Sequence changes in a minibinder against a Balneolaceae CHRD domain-containing protein

The target is a CHRD domain-containing protein from a Balneolaceae bacterium.

Target sequence: MKKITIAFTLSFIISMAGFGQATYNVALTGIEHVPPVGTPAFGNLEVWFDSDTLYVRGTFTDLVGQYWAGHIHFGEPGKTGNRLFRLKADLNENQREGSFHESENKFALRPAQRQALRNGNLYIVISSHRHQMGEIRGQIPRM

Starting binder sequence: SRFAAAFRSGNSAIQLQALRRHNGEFPELAKNPEFVDAFRRFFRQGTLSEEDARTLDRLARKAEQ

Backbone model:
């Protein structure tokens, strides 16, 4: 686990965001979607949990269609499951890239959702007009 | 091909860029278990093994034909 490996593998504590919070990298790719999607799109996100709240920030690029939606889902790695939260993105002019800001992407977790986070059973999907069921996916690591 | 050069670079960011670009240019590769598994191993490990680089290079050449 060295240099770039930290950027897109199963992440662990890399830096502190505020007092006591660990931040985790979540990379989104088409290859991690179920079923896999042929796309150059990529998401580079940071996720952390503070008090009862899950925060998401980061960027995504190279969607093959215009941004449709971003969601956090309940589901084990390699599985699909129910949509839990809708993300809010700031899009660039072509709407095939954008960012999430933590001020607009904070989600209070109910007890069952908190347990899913502890078990690594939450994932993020970004969908586009070309892939309305999802274009890129990344698993949120255990926290 | 580009996977051979990306592997020789020893740079995971260059390798990732090659993989995701190829996945976009040849979307049928996402249906090929060899491609998917090699890409997923790279993603978990952060580097390409020599064996996976050879597999990806073979698949890339075939897709480019």

Every structure and every change in binding described here is a computer prediction, not a laboratory measurement.

Candidate 1. Assuming the binder acquires G24T, the complex is predicted to be much less stable. G24, in the binder's second helix, just grazes target loop residues G38, T39 and P40. With threonine there, no reliable binding arrangement emerges. A branched side chain may not fit so near the loop, or the binder's backbone may need glycine's freedom. The starting design remains the running best.

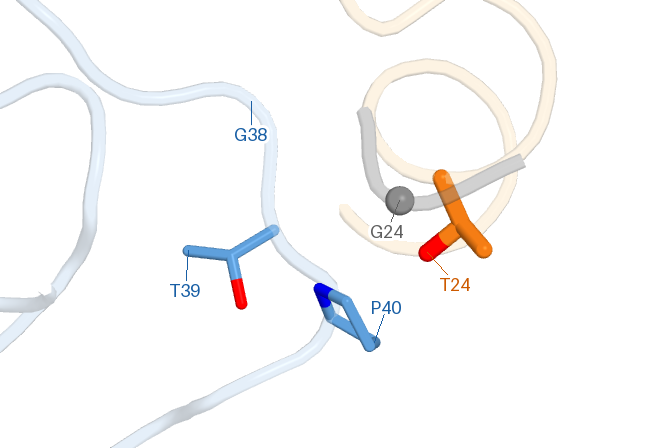
G24T beside target G38, T39 and P40, with the old side chain in gray, the new one in orange and target residues in blue. In every panel, a dashed line is a polar contact in that particular model; only those that persist from model to model count as bonds in the text.

Candidate 2. Once R20W is introduced, the design is expected to become a far weaker binder. Binder R20, also in helix 2, hydrogen-bonds to the backbone of target P40, lies against P40 and F42, and forms a salt bridge with D62. The tryptophan variant cannot be placed on the target with confidence. A rigid, neutral ring presumably cannot replace arginine's combination of reach, hydrogen bonding and charge. R20 stays.

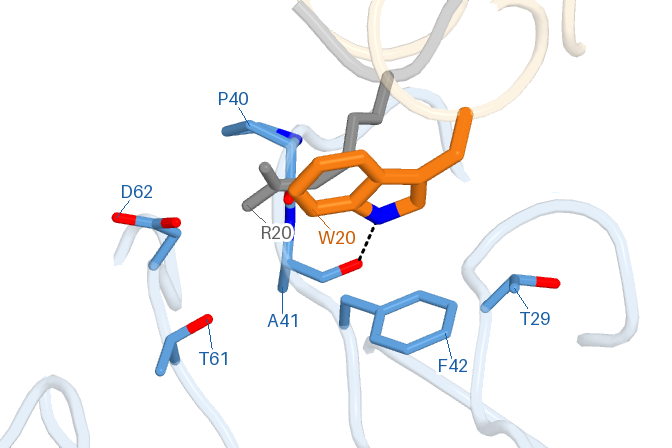
R20W with target T29, P40, A41, F42, T61 and D62.

Candidate 3. With Q45E in place, predicted binding stays about level. Q45, in binder helix 4, only brushes target T9, and the glutamate has no lasting contact. So peripheral a position seems to accept a negative charge without profiting from it. The change is not kept.

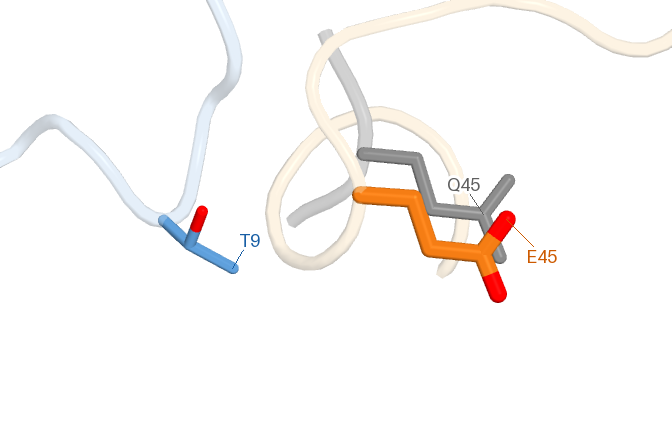
Q45E near target T9.

Candidate 4. Grafting F42D onto the running best greatly loosens its modelled grip on the target. Neither phenylalanine nor aspartate at this position in binder helix 4 holds a contact with the target, yet the binder shifts: its N23 now meets target I31, and its R40 hydrogen-bonds to the backbone of target H33. The phenylalanine may support the binder's own hydrophobic core, where a charge would disturb the helices. It is retained.

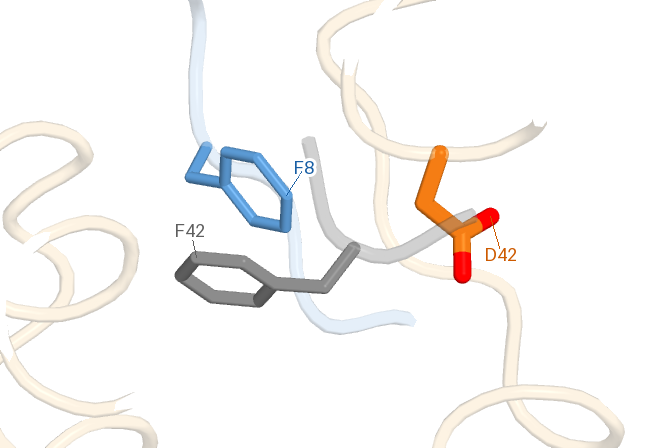
Binder change F42D with target F8.

Candidate 5. R20Q+A30E likely disfavors complex formation, and strongly. Glutamine removes the charge that pairs binder R20 with target D62. Glutamate puts a larger, charged group where A30, in binder helix 3, rests on the nonpolar target residues P36 and V37. The prediction yields no trustworthy arrangement, and either change could be responsible. Both are dropped.

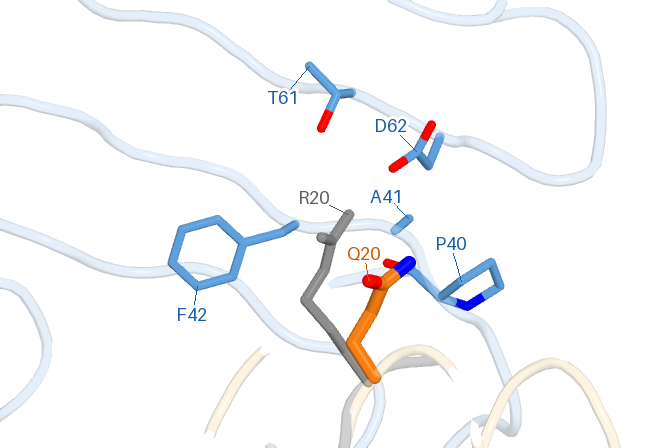
R20Q, with the variant overlaid on the earlier design's pose, among target P40, A41, F42, T61 and D62.

Candidate 6. Predicted binding verdict, N23L in the binder: improved. N23, in helix 2, hydrogen-bonds to the backbone of target V37 and T39 and sits against G38. Leucine gives up the hydrogen bonds, keeps G38 and reaches target I31, which binder F35, V36 and F39 already touch. Covering this hydrophobic side chain more fully appears to be worth more than the polar contacts. This becomes the running best.

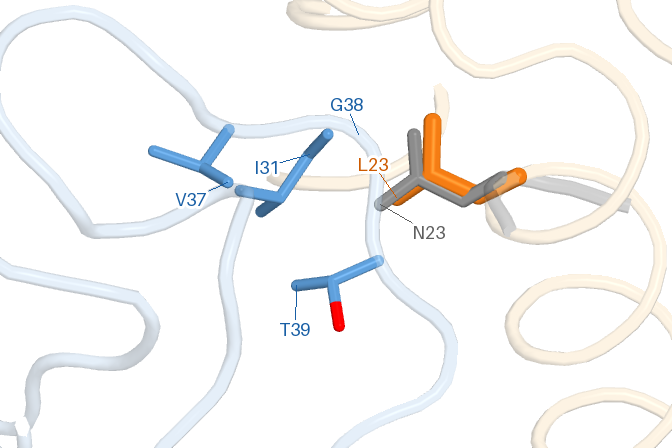
N23L with target I31, V37, G38 and T39.

Candidate 7. Assuming the binder acquires L23W+V36I, the modelled complex is much less stable. W23 extends leucine's contacts with target I31 and G38 to include G30, P36 and V37, while I36, in helix 4, touches target I31 and P36 just as valine does. Binder R40 gains contact with I31, but binder R44 loses a salt bridge to target E32. The added bulk may crowd the space around I31, though the two changes cannot be separated. Neither is kept.

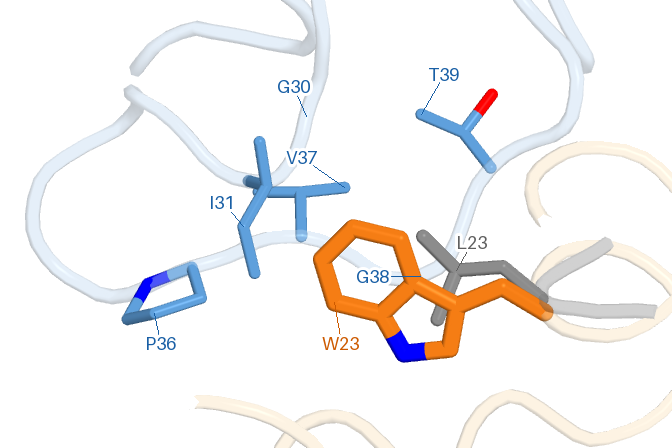
L23W with target G30, I31, P36, V37, G38 and T39.

Candidate 8. Once K31D+T47R is introduced, the design is predicted to become a tighter binder. Binder position 31, in helix 3, has no stable target contact before or after. T47, in a binder loop, skims target I4, and arginine loses even that. Elsewhere, binder L23 gains target T39 and binder R40 settles against target I31. Binder V36 leaves target P36, F43 leaves target E32, and R44 loses its salt bridge to E32. The benefit looks indirect and cannot be assigned to either change. Both enter the running best.

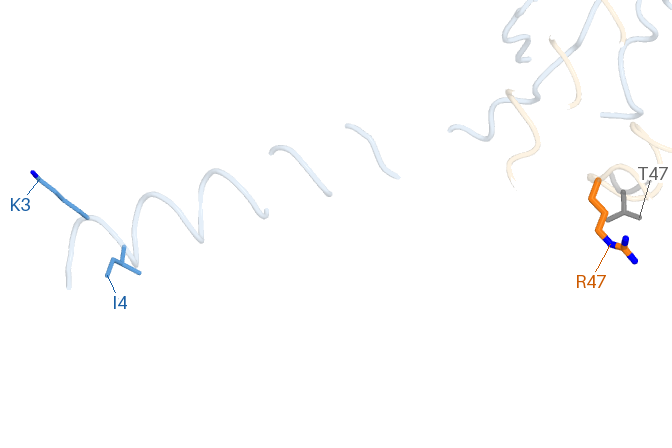
T47R near target K3 and I4.

Candidate 9. With R20N+R40Q in place, predicted binding falls. Binder N20 hydrogen-bonds to the backbone of target P40 and A41, but lacks arginine's packing against P40 and F42 and its salt bridge to D62. Q40, in binder helix 4, keeps the hydrogen bond to the target I31 backbone while losing the packing on I31 and a salt bridge to E32. The binder shifts, regaining contacts from V36 to target P36 and from F43 to target E32, while its L23 leaves T39 and its F35 leaves I31. Backbone hydrogen bonds apparently do not make up for lost charge and reach, though each change's share is unknown. Both arginines stay.

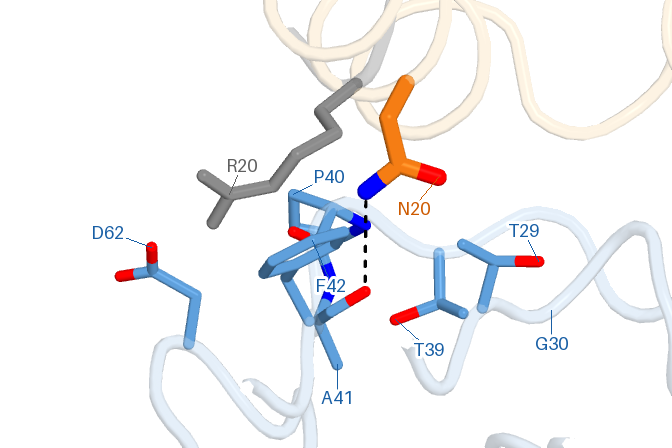
R20N with target T29, G30, T39, P40, A41, F42 and D62.

Candidate 10. Grafting P27S onto the running best is predicted to loosen its grip sharply. Proline and serine at this position in binder helix 3 both lie against target G38, so the contacts do not explain the loss. Proline's rigid ring may set the local shape of the binder, or offer G38 a better nonpolar surface. P27 is retained.

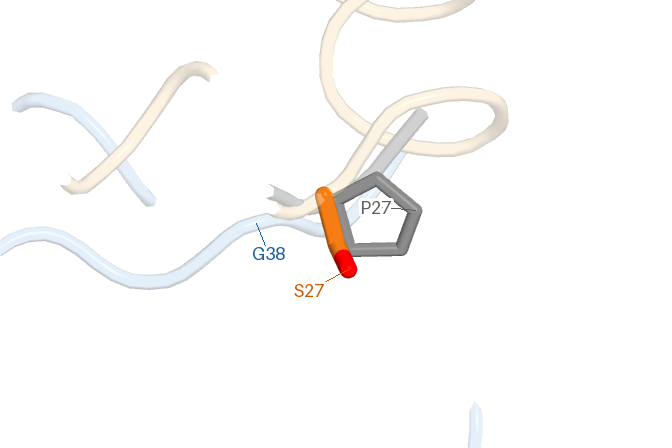
P27S beside target G38.

Candidate 11. L23P likely weighs heavily against complex formation. Leucine's packing against target I31, G38 and T39 gives way to a hydrogen bond between the binder backbone and that of T39. Binder R20 gains a hydrogen bond to target T61, while binder R40 no longer rests against I31. Proline probably strains helix 2 as well as leaving I31 less covered. L23 stays.

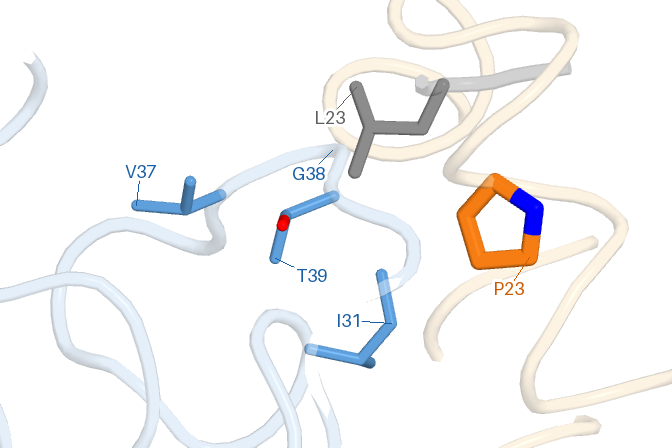
L23P with target I31, V37, G38 and T39.

Candidate 12. Predicted binding verdict, G24P in the binder: greatly worsened. In the running best, G24 lightly touches target T39 and P40. With proline, as with threonine, no dependable arrangement is found. Both add bulk and restrict the backbone, so either effect could explain the preference for glycine, which is kept.

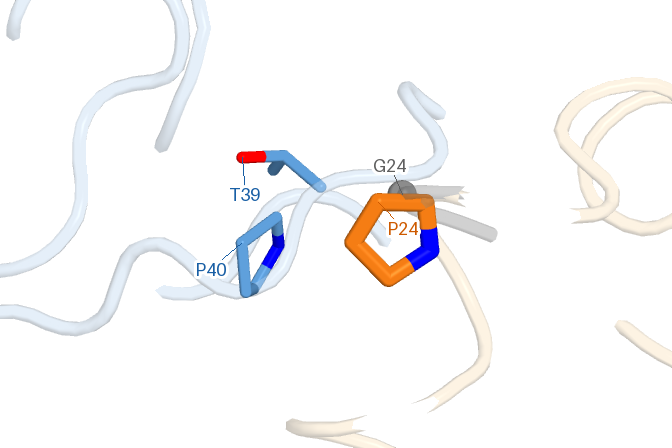
G24P beside target T39 and P40.

Candidate 13. Assuming the binder acquires F39Y, the complex is expected to be about as stable as before. Either ring, projecting from binder helix 4, sits against target I31. The aromatic surface seems to be what counts, since the added hydroxyl finds no partner on the target. The running best keeps F39.

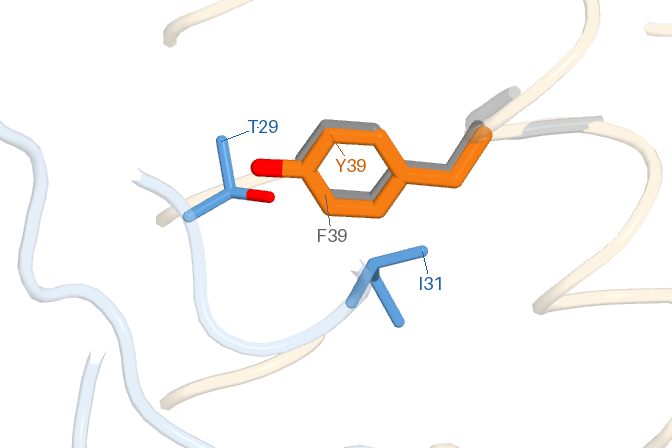
F39Y with target T29 and I31.

Candidate 14. Once H22L is introduced, the design becomes a tighter binder in the prediction. Neither side chain has a persistent target contact, so the interface offers no direct explanation. Leucine favors helices and may steady binder helix 2, which carries R20 and L23. H22L joins the running best.

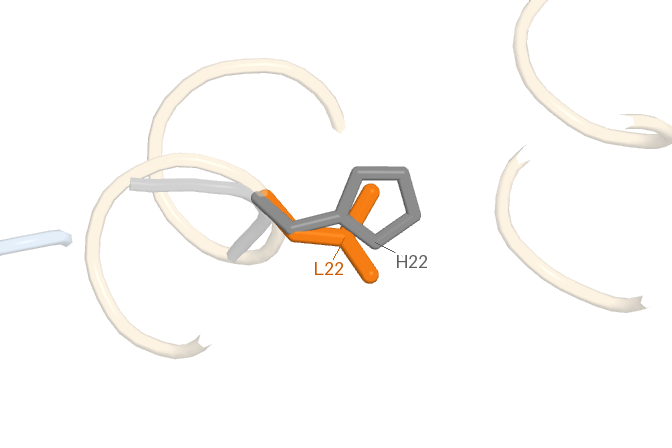
H22L, with the earlier binder overlaid on the candidate's pose and no target residue near enough to draw.

Candidate 15. With R47H in place, computed binding holds roughly level. Neither residue in this binder loop engages the target consistently. A full positive charge seems unnecessary here, and the running best is unchanged.

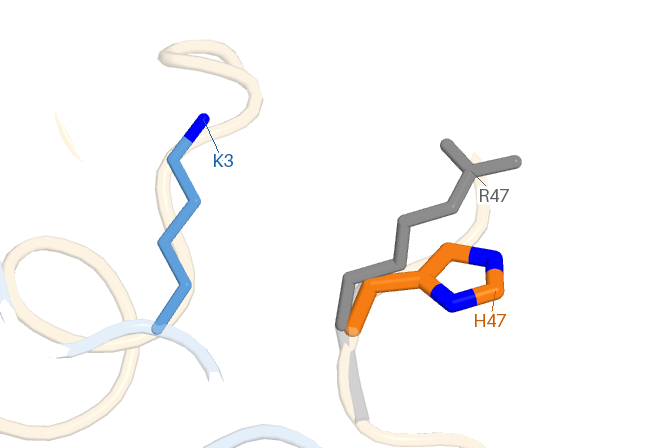
R47H near target K3.

Candidate 16. Grafting R47L onto the running best leaves its predicted grip essentially unchanged. Unlike arginine, the leucine grazes target K2, and binder F43 picks up target F8. These contacts near the target's N-terminus appear to add little. R47 stays.

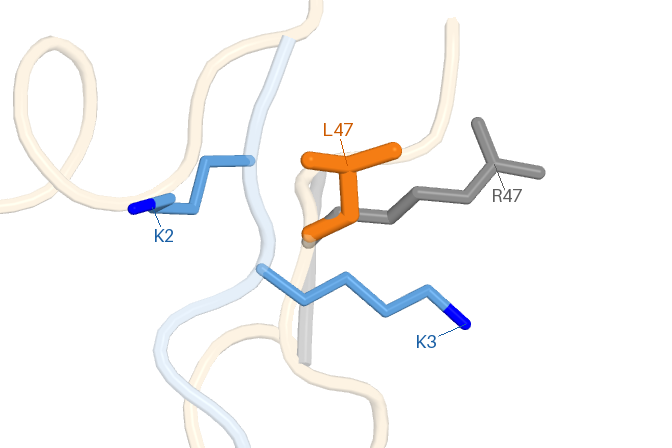
R47L near target K2 and K3.

Candidate 17. L23V+R44M likely leaves complex formation about the same. The shorter V23 keeps target G38 but loses I31 and T39. Position 44, in binder helix 4, has no regular target contact as either arginine or methionine. Leucine's reach to I31 may therefore be dispensable in this background, unless R44M offsets its loss. Neither change is adopted.

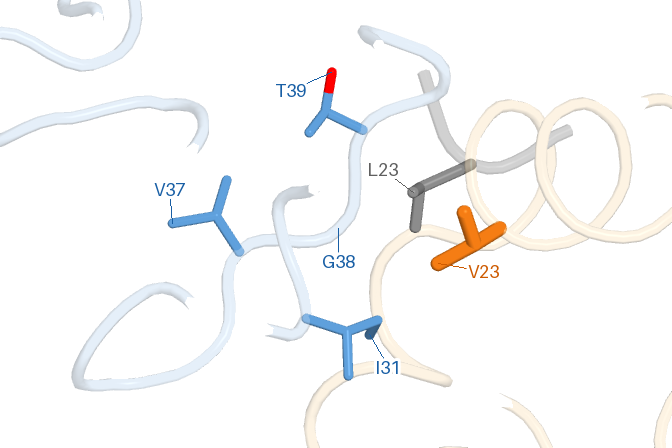
L23V with target I31, V37, G38 and T39.

The best design overall is candidate 14, which carries H22L+N23L+K31D+T47R. It is predicted to bind far better than the starting design, and its interface is modelled with confidence.

Final binder sequence: SRFAAAFRSGNSAIQLQALRRLLGEFPELADNPEFVDAFRRFFRQGRLSEEDARTLDRLARKAEQ

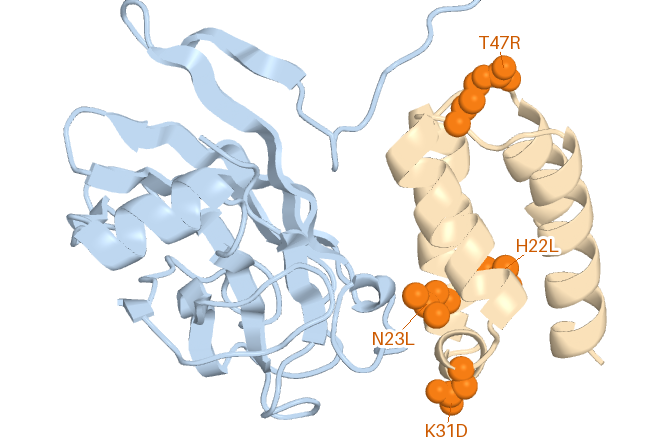
The whole final complex, with the target in pale blue, the binder in pale orange and side chains that differ from the start as orange spheres.

The predictions favor a hydrophobic cluster around target I31, supplied by binder L23, F35, V36 and F39. Binder F39 and F43 extend it over target T29, with F43 also reaching A27 and joining binder L16 on target F42. Position 39 accepts either phenylalanine or tyrosine. Position 23 suits a moderate aliphatic side chain: leucine outperforms asparagine, and valine is tolerated alongside R44M. Proline there fares badly, as does tryptophan combined with V36I.

Long, positively charged side chains are favored beside this cluster. Binder R20 pairs with target D62 and binder R40 with target E32, and each also hydrogen-bonds to the target backbone. Every candidate that replaces R20 loses predicted binding, while R40 is changed only together with it.

Along the target loop from P36 to P40, the predictions favor compact binder residues: G24, P27 and A30, although the evidence for A30 comes only from a paired change. Away from direct contact, they favor leucine at binder position 22 and keeping binder F42, while positions 45 and 47 tolerate the substitutions tried. The changes to avoid are added bulk at 24, proline at 23, serine at 27, aspartate at 42 and loss of the arginine at 20.